Biochemist: Our starting design is an antibody Fv against a DNA-binding protein from Bacillus.

The target sequence is: MMKVLLREDIANRWAVSVERIQELVARDPIFPKPYMILLSEENLYLETDIIAYEMLHVELTRVYIRGRNLRSFL

The starting Fv is: VH: QVQLVQSGAEVKKPGASVKVSCKASGYNFTNSAINWMRQAPGQGLEWMGWILFNSGRTKYADKFQGRVTFTLDTSISTAYMELSRLRSDDTAVYYCARSIFNQPYLDYWGQGTLVTVSS VL: DVVMTQSPLSLPVTLGQPASISCRSSQSLVNSYGDNSLHWYLQKPGQSPQLLIYKASNRASGVPDRFSGSGSGTDFTLKISRVEAEDVGVYYCMQGLHRPPTFGQGTKLEIK

The predicted pose of the binder on its target:
């Protein structure tokens, strides 16, 4: 069973606001494309795509980003 | 042919719970959601939320948060909606409807399940 | 919630004549991809709703070409070029962009 993430799940994962996720999506052309779009524009992402993105942005690991502002890395 | 077949009508007393089933067939479920709506007698349609077949992830309308639970039995391609602490104004026809990958609209609907809540 | 307002609420029509239904939303329905997230459903007597038009103007599979949808942003129209007896029922517009998804109050089409 594949694991899917909403934008709010990604925000919680990286300890940032949903607004910051929306900013990142707009600015970074390599941010993963949505796997699925549901009613109310609920964008769903594959966790595997998010993990691949995190490998390019090591500052996003859960240990590393705890207690830190994402803005300082992006 | 895509089909969504729902369980039969229910009569419940206030305070009880009801569980409605929606069996899906005729398509690949991997990239699909089941949405739940209701329609009170003589009134319009109201969205209750969705559940994803491949993950069981749910989203509930705020109005129903805390009273509604969506579940799946993937072995029989069936989604369930359970509504608890029923009130007389929960009397309605309950529908399941499908949305699929990149098509955020409801293309196939179940036949509906009348739930009557009366003392 | 986004309010969807349909007009008229009751639409008696003579067979073979055109019909037109308006749907207005309290907010723009253009999504981040440029699509109008407005969909039309027909609920025939005693039946569940069925998809008629998606994304404002696209006919669903099996829908006759006498049905057409138009509009953008906040104002949308469903047209039937020549009404047939099988077109009787309640027409709903639905917005799928804003949470929660919401439906219009319905337009009851009847043959007079």

How does it sit?

Structural biologist: It lies across target residues Y35 to L44. Heavy-chain loops cover hydrophobic side chains there and reach the target's acidic E8 and D9, while light-chain loops surround target L39, S40 and E41. Numbering runs sequentially along each chain. The structures and the direction of every binding change are computed, with no measurement to confirm them.

Biochemist: We begin with heavy-chain N54I + light-chain S32N + light-chain R99Q. The asparagine hydrogen-bonds to target Y35 and the serine to target E41, while the arginine grazes target S40 and E42. Is this worth pursuing?

Structural biologist: Not for binding; the prediction is about unchanged, so the start remains the incumbent, our best design so far. The isoleucine rests against target M2 and Y35, and the glutamine bonds to target S40. Light-chain N31 and S37 take over the bonding to target E41, which may offset the serine's loss.

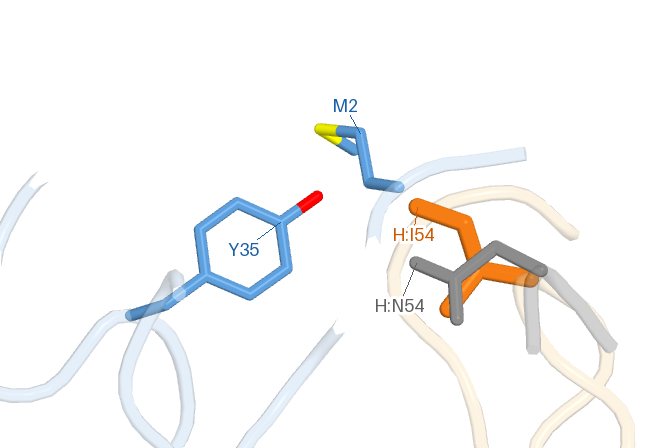
Heavy-chain N54I beside target M2 and Y35, with the old side chain gray, the new one orange and target residues blue. Here and below, any dashes link polar atoms that lie close in one sampled model; the description keeps to bonds found in a majority of the models.

Biochemist: Next is heavy-chain R57K + light-chain R99S. The heavy-chain arginine touches target L6 and forms salt bridges with E8 and D9; the light-chain one makes little contact. Does the variant lose affinity?

Structural biologist: Yes, a loss is predicted. No reliable pose emerges, so contacts cannot tell us why.

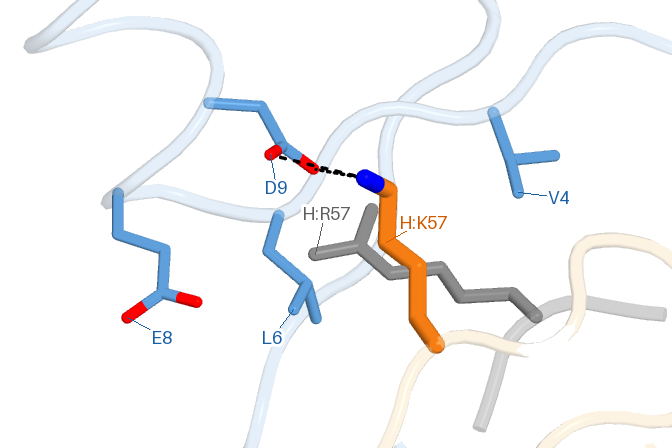
Heavy-chain R57K with target V4, L6, E8 and D9.

Biochemist: Take heavy-chain W50K + light-chain H98Q. The tryptophan lies against target L38 and E42, and the histidine has a backbone hydrogen bond with target S40. Enhancing, neutral or detrimental?

Structural biologist: Detrimental in the prediction, and again the pose is uncertain. Losing a broad aromatic surface could be costly, but the two mutations are not separated.

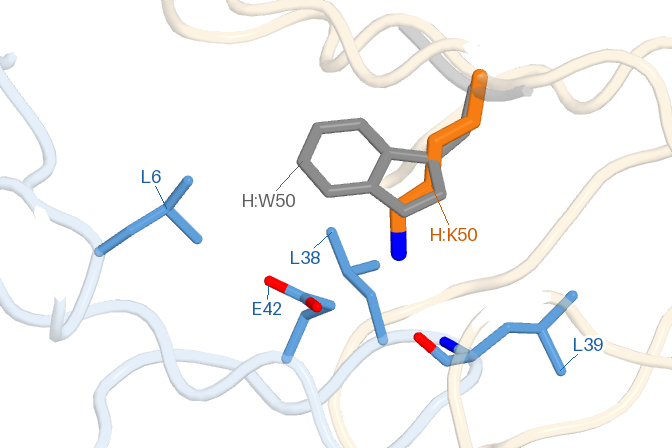
Heavy-chain W50K, laid onto the incumbent's pose, with target L6, L38, L39 and E42.

Biochemist: In light-chain G96V + L97E, the glycine shares a backbone hydrogen bond with target S40, and the leucine touches target E41. Is binding diminished?

Structural biologist: No, predicted binding is about the same, and the incumbent stays. Valine keeps the bond and reaches target L39. The glutamate sits near the like charge of target E41, and heavy-chain R57 loses its bridge to target E8, but light-chain R99 gains one to target E42. These effects may cancel.

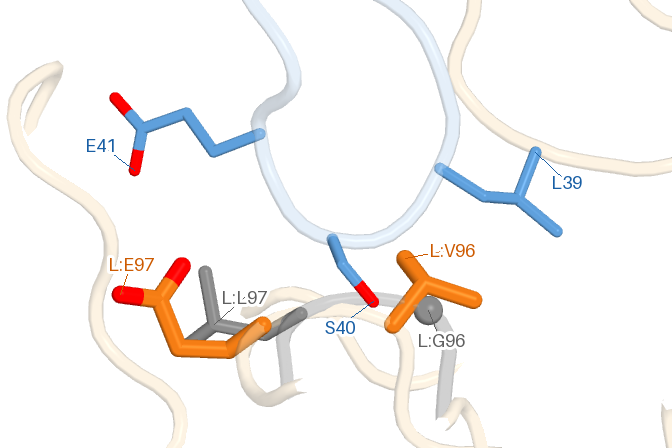
Light-chain G96V + L97E with target L39, S40 and E41.

Biochemist: Now heavy-chain N54S + heavy-chain S55A + light-chain L97R. The asparagine bonds to target Y35, the serine skims target M1, M2 and V4, and the leucine touches target E41. Does this weaken the interaction?

Structural biologist: No, it is predicted to tighten, and this becomes the incumbent. The arginine forms a salt bridge with target E41, while both new heavy-chain residues make only faint contact. Charge pairing is a plausible reason, although no mutation is isolated.

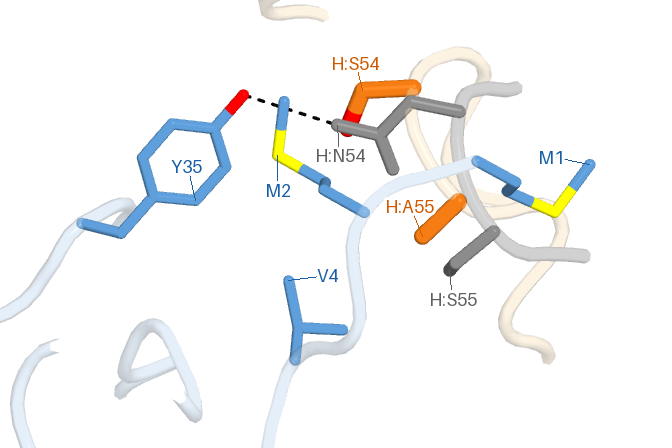
Heavy-chain N54S + S55A with target M1, M2, V4 and Y35.

Biochemist: Heavy-chain L52I + P104L replaces a leucine against target L44 and a proline against target I37 and L38. Is it worth pursuing?

Structural biologist: Not for predicted binding, which hardly moves, so we keep the incumbent. Both positions retain their partners, the isoleucine adds target L38, and heavy-chain N102 bonds to the backbone of target I37. The extra contacts bring no evident benefit.

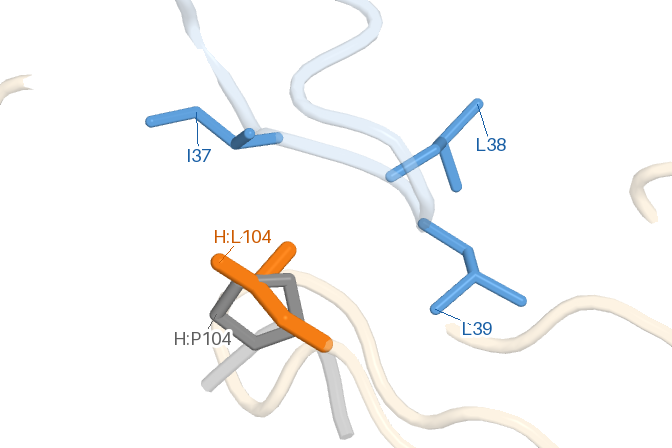
Heavy-chain P104L with target I37, L38 and L39.

Biochemist: Heavy-chain N31R comes alone. The asparagine hydrogen-bonds to target Y35 and touches M36. Does the variant lose affinity?

Structural biologist: No, it gains predicted affinity and becomes the incumbent. Arginine gives up that hydrogen bond but lies against both target residues. Its long side chain probably covers them while leaving the charged tip hydrated.

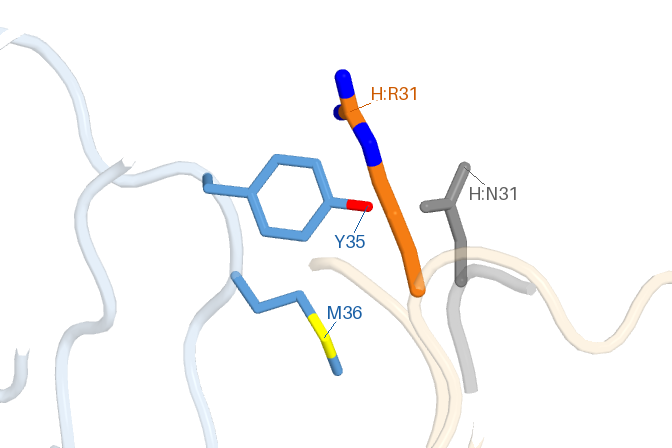
Heavy-chain N31R with target Y35 and M36.

Biochemist: How would you classify heavy-chain W50Y + P104I? The tryptophan now covers target L6, L38 and E42, and the proline meets target I37 and L38.

Structural biologist: Strongly detrimental, by the prediction. Tyrosine keeps only target L38, and isoleucine merely brushes target I37 through L39. Thinner packing at both sites is the likely cause, though I cannot divide the blame.

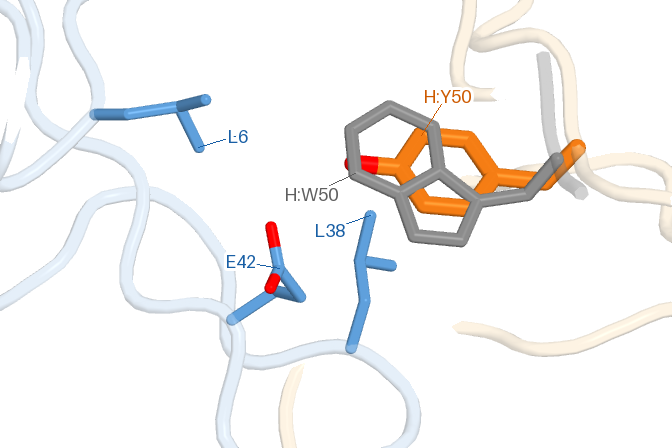
Heavy-chain W50Y with target L6, L38 and E42.

Biochemist: This round brings heavy-chain L106H + light-chain S32K. The leucine rests on target L39, and the serine hydrogen-bonds to target E41. Is binding diminished?

Structural biologist: Yes, computed binding is diminished. Histidine still touches target L39 but is more polar, and lysine finds no stable partner despite the nearby acid. Either could matter; an opposite charge does not guarantee a salt bridge.

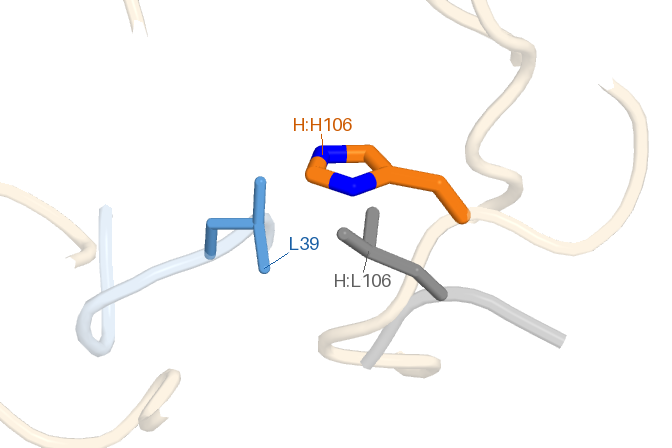
Heavy-chain L106H with target L39.

Biochemist: Heavy-chain F101E replaces a ring lying against target Y35 and M36. Does it weaken the interaction?

Structural biologist: No, the modelled interaction tightens, giving a new incumbent. Glutamate still touches target M36. Some neighboring packing is lost, but heavy-chain R31 and N102 bond to the target backbone at Y35 and I37, and heavy-chain K59 bridges to target E42. A polar residue here may let the loops settle into better hydrogen bonding.

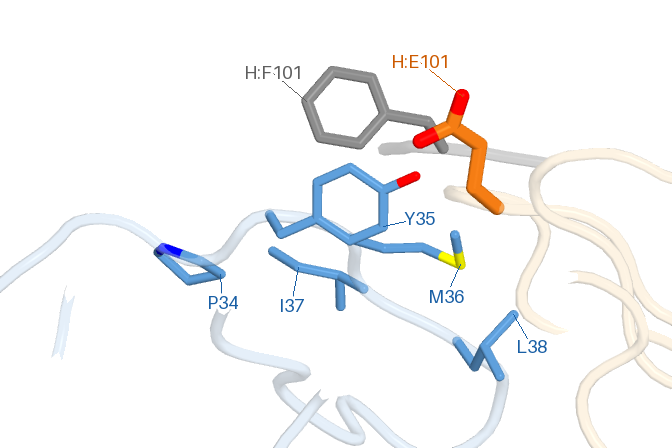
Heavy-chain F101E with target P34 through L38.

Biochemist: Heavy-chain R57K + light-chain R99S returns on this background. The heavy-chain arginine touches target V4 and L6 and bridges to D9. The light-chain arginine touches target S40 and bridges to E42, close to the target's R7. Is the pair worth pursuing?

Structural biologist: Yes, it is now predicted to bind better and is carried forward. Lysine preserves the heavy-chain contacts, while serine scarcely reaches the target. Relieving repulsion from target R7 may outweigh the lost bridge. That close approach of like charges is not seen in the starting design, which could explain why the same pair fares differently there.

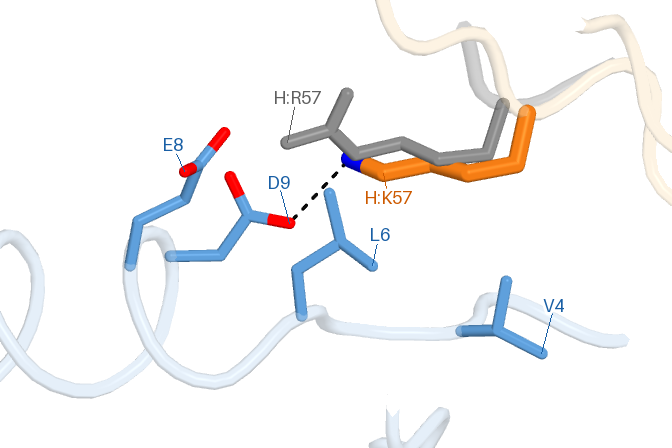
Heavy-chain R57K with target V4, L6, E8 and D9.

Biochemist: In heavy-chain S54A + Y105I, the serine only grazes target Y35 and M36, and the tyrosine target L39. Is affinity lost?

Structural biologist: Yes, predicted affinity falls. Alanine skims target M2 and isoleucine target L39; such marginal contacts do not explain the drop.

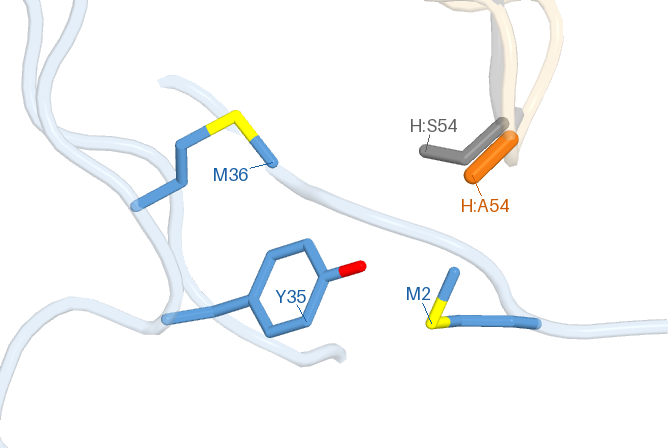
Heavy-chain S54A with target M2, Y35 and M36.

Biochemist: Heavy-chain N28T changes a residue with no lasting target contact. Enhancing, neutral or detrimental?

Structural biologist: Neutral, as computed, and the incumbent stays. Threonine does not engage the target either, which probably explains it.

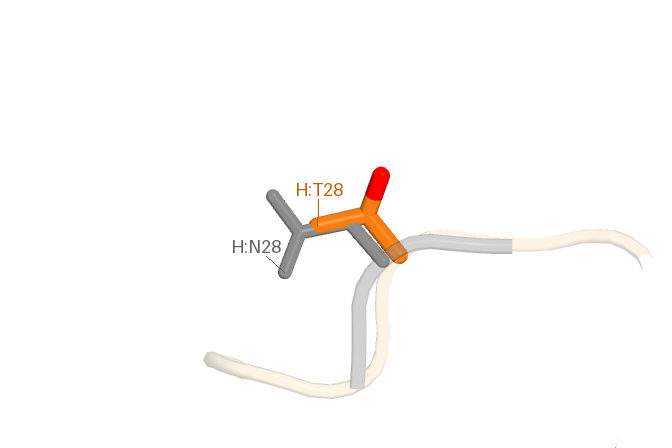
Heavy-chain N28T, with no target residue close enough to draw.

Biochemist: Consider heavy-chain L52M + heavy-chain N102W + light-chain G96H. The leucine touches target M36, while the asparagine and glycine pair with the target backbone at I37 and S40, respectively. Is binding diminished?

Structural biologist: Yes, in the prediction, even though contacts spread. Methionine meets target Y35, M36 and L44, tryptophan spans target P34 to I37, and histidine covers target L39 to E41. Heavy-chain R31 and E101 lose target M36, and heavy-chain K59 loses its bridge to target E8, so the added bulk may displace useful neighbors.

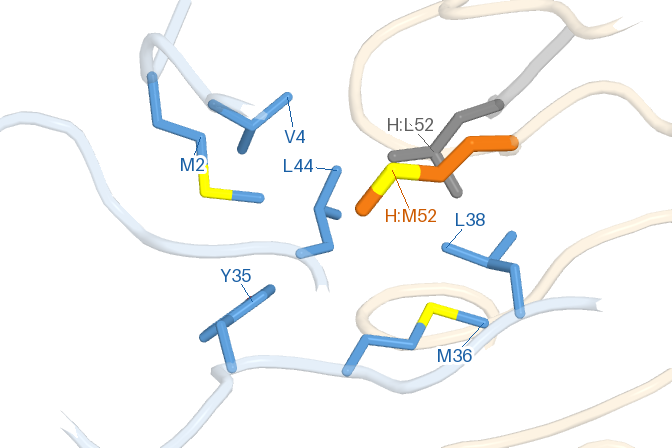
Heavy-chain L52M with target M2, V4, Y35, M36, L38 and L44.

Biochemist: Heavy-chain E101V removes the glutamate resting against target M36. Does that weaken the interaction?

Structural biologist: Yes, the predicted weakening is large. Valine touches target M36 and L38, but heavy-chain R31 loses its packing against target Y35, and heavy-chain L106 leaves target L39. Since phenylalanine also trails glutamate, hydrophobic residues here may seat the surrounding loops less well.

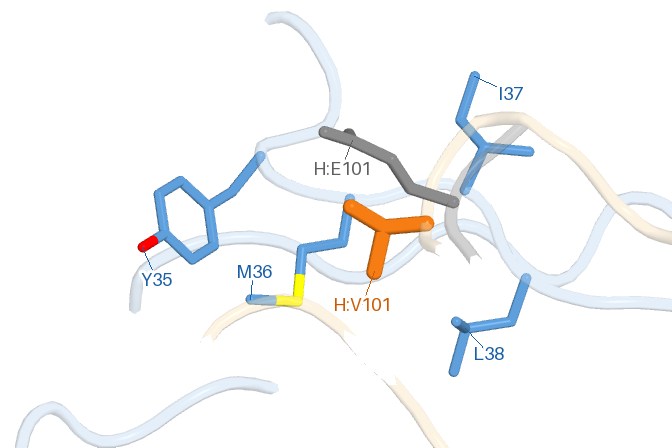
Heavy-chain E101V with target Y35 through L38.

Biochemist: Next is heavy-chain L52V + Q103E. The leucine contacts target M36, and the glutamine brushes target L39. Is this worth pursuing?

Structural biologist: Yes, it is expected to bind better and becomes the incumbent. Valine sits against target L38 and L44, while the new glutamate only grazes target I37. Heavy-chain R31 and S54 gain hydrogen bonds to target Y35, and heavy-chain E101 replaces N102 in pairing backbones with target I37. The smaller valine may allow a closer fit, but either mutation could be responsible.

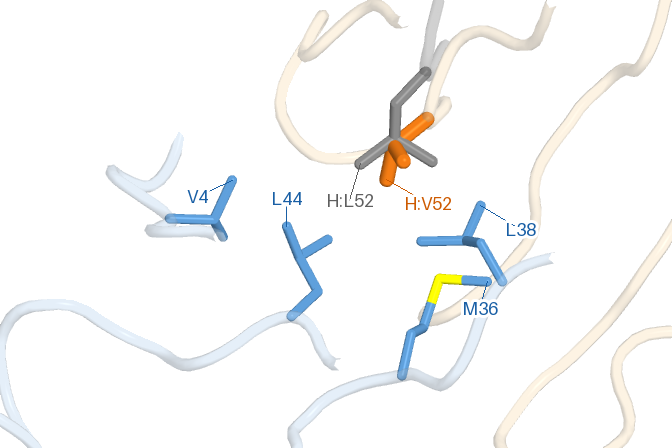
Heavy-chain L52V with target V4, M36, L38 and L44.

Biochemist: Heavy-chain R31M replaces an arginine that both leans on target Y35 and hydrogen-bonds to it. Does the variant lose affinity?

Structural biologist: Yes, modelled affinity is lost. Methionine lies against target Y35 and M36 but lacks the arginine's hydrogen bonds, and new ones from heavy-chain T30 and S54 apparently do not compensate. That suggests arginine's polar tip matters as well as its length.

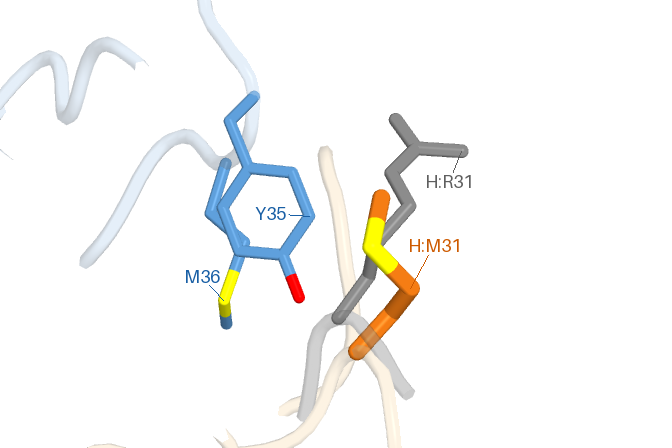
Heavy-chain R31M with target Y35 and M36.

Biochemist: In light-chain Y33F + R97N + P101I, the tyrosine touches target I37, the arginine bridges to target E41, and the proline rests on target L39. How would you classify it?

Structural biologist: Detrimental to predicted binding. Phenylalanine and isoleucine keep the old packing partners, but asparagine cannot supply the salt bridge, and light-chain H98 loses its backbone bond to target S40. Those polar losses are plausible causes, though the mutations are not separated.

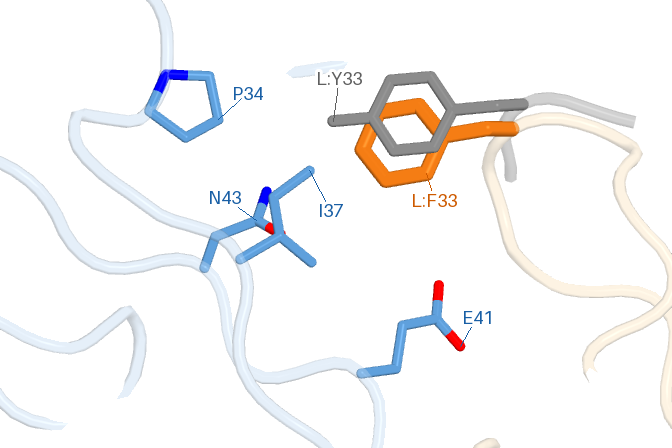
Light-chain Y33F with target P34, I37, E41 and N43.

Biochemist: Which design comes out best overall?

Structural biologist: The one carrying heavy-chain N31R + L52V + N54S + S55A + R57K + F101E + Q103E and light-chain L97R + R99S. It is predicted to bind far better than the start, with a confidently modelled interface.

Its sequence is: VH: QVQLVQSGAEVKKPGASVKVSCKASGYNFTRSAINWMRQAPGQGLEWMGWIVFSAGKTKYADKFQGRVTFTLDTSISTAYMELSRLRSDDTAVYYCARSIENEPYLDYWGQGTLVTVSS VL: DVVMTQSPLSLPVTLGQPASISCRSSQSLVNSYGDNSLHWYLQKPGQSPQLLIYKASNRASGVPDRFSGSGSGTDFTLKISRVEAEDVGVYYCMQGRHSPPTFGQGTKLEIK

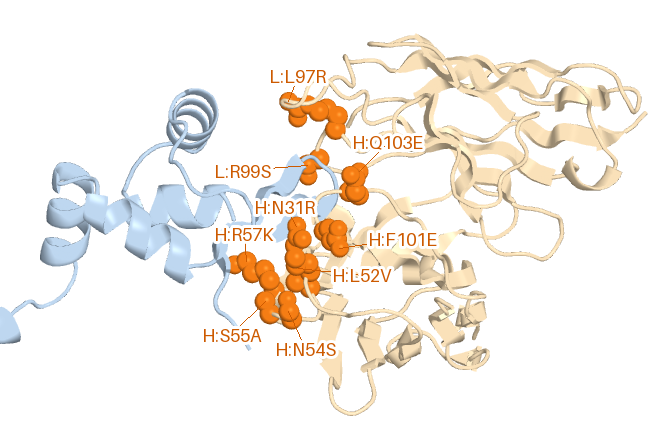
The whole final complex, with the target pale blue, the binder pale orange and side chains that differ from the start as orange spheres.

Biochemist: So what does this target want from a binder?

Structural biologist: The predictions favor a hydrophobic center with polar partners around it. Heavy-chain W50, V52, P104 and L106, with light-chain Y33 and P101, cover target I37, L38, L39 and their neighbors. The clearest evidence, from single mutations, favors a long, hydrogen-bonding arginine at heavy-chain 31 beside target Y35, and glutamate over phenylalanine or valine at heavy-chain 101.

With less certainty, they favor positive side chains at heavy-chain 57 and 59 and light-chain 97, facing target D9, E42 and E41, respectively. Light-chain S32 supplies a small hydrogen-bonding partner for target E41, while light-chain G96 and H98 hold target S40 through backbone bonds.

The combined mutations suggest avoiding replacements for heavy-chain W50, added bulk across heavy-chain 52 and 102 and light-chain 96, and a positive light-chain 99 when it lies near target R7. Extra contacts alone do not reliably improve predicted binding, and a mutation's value can change with the design that carries it.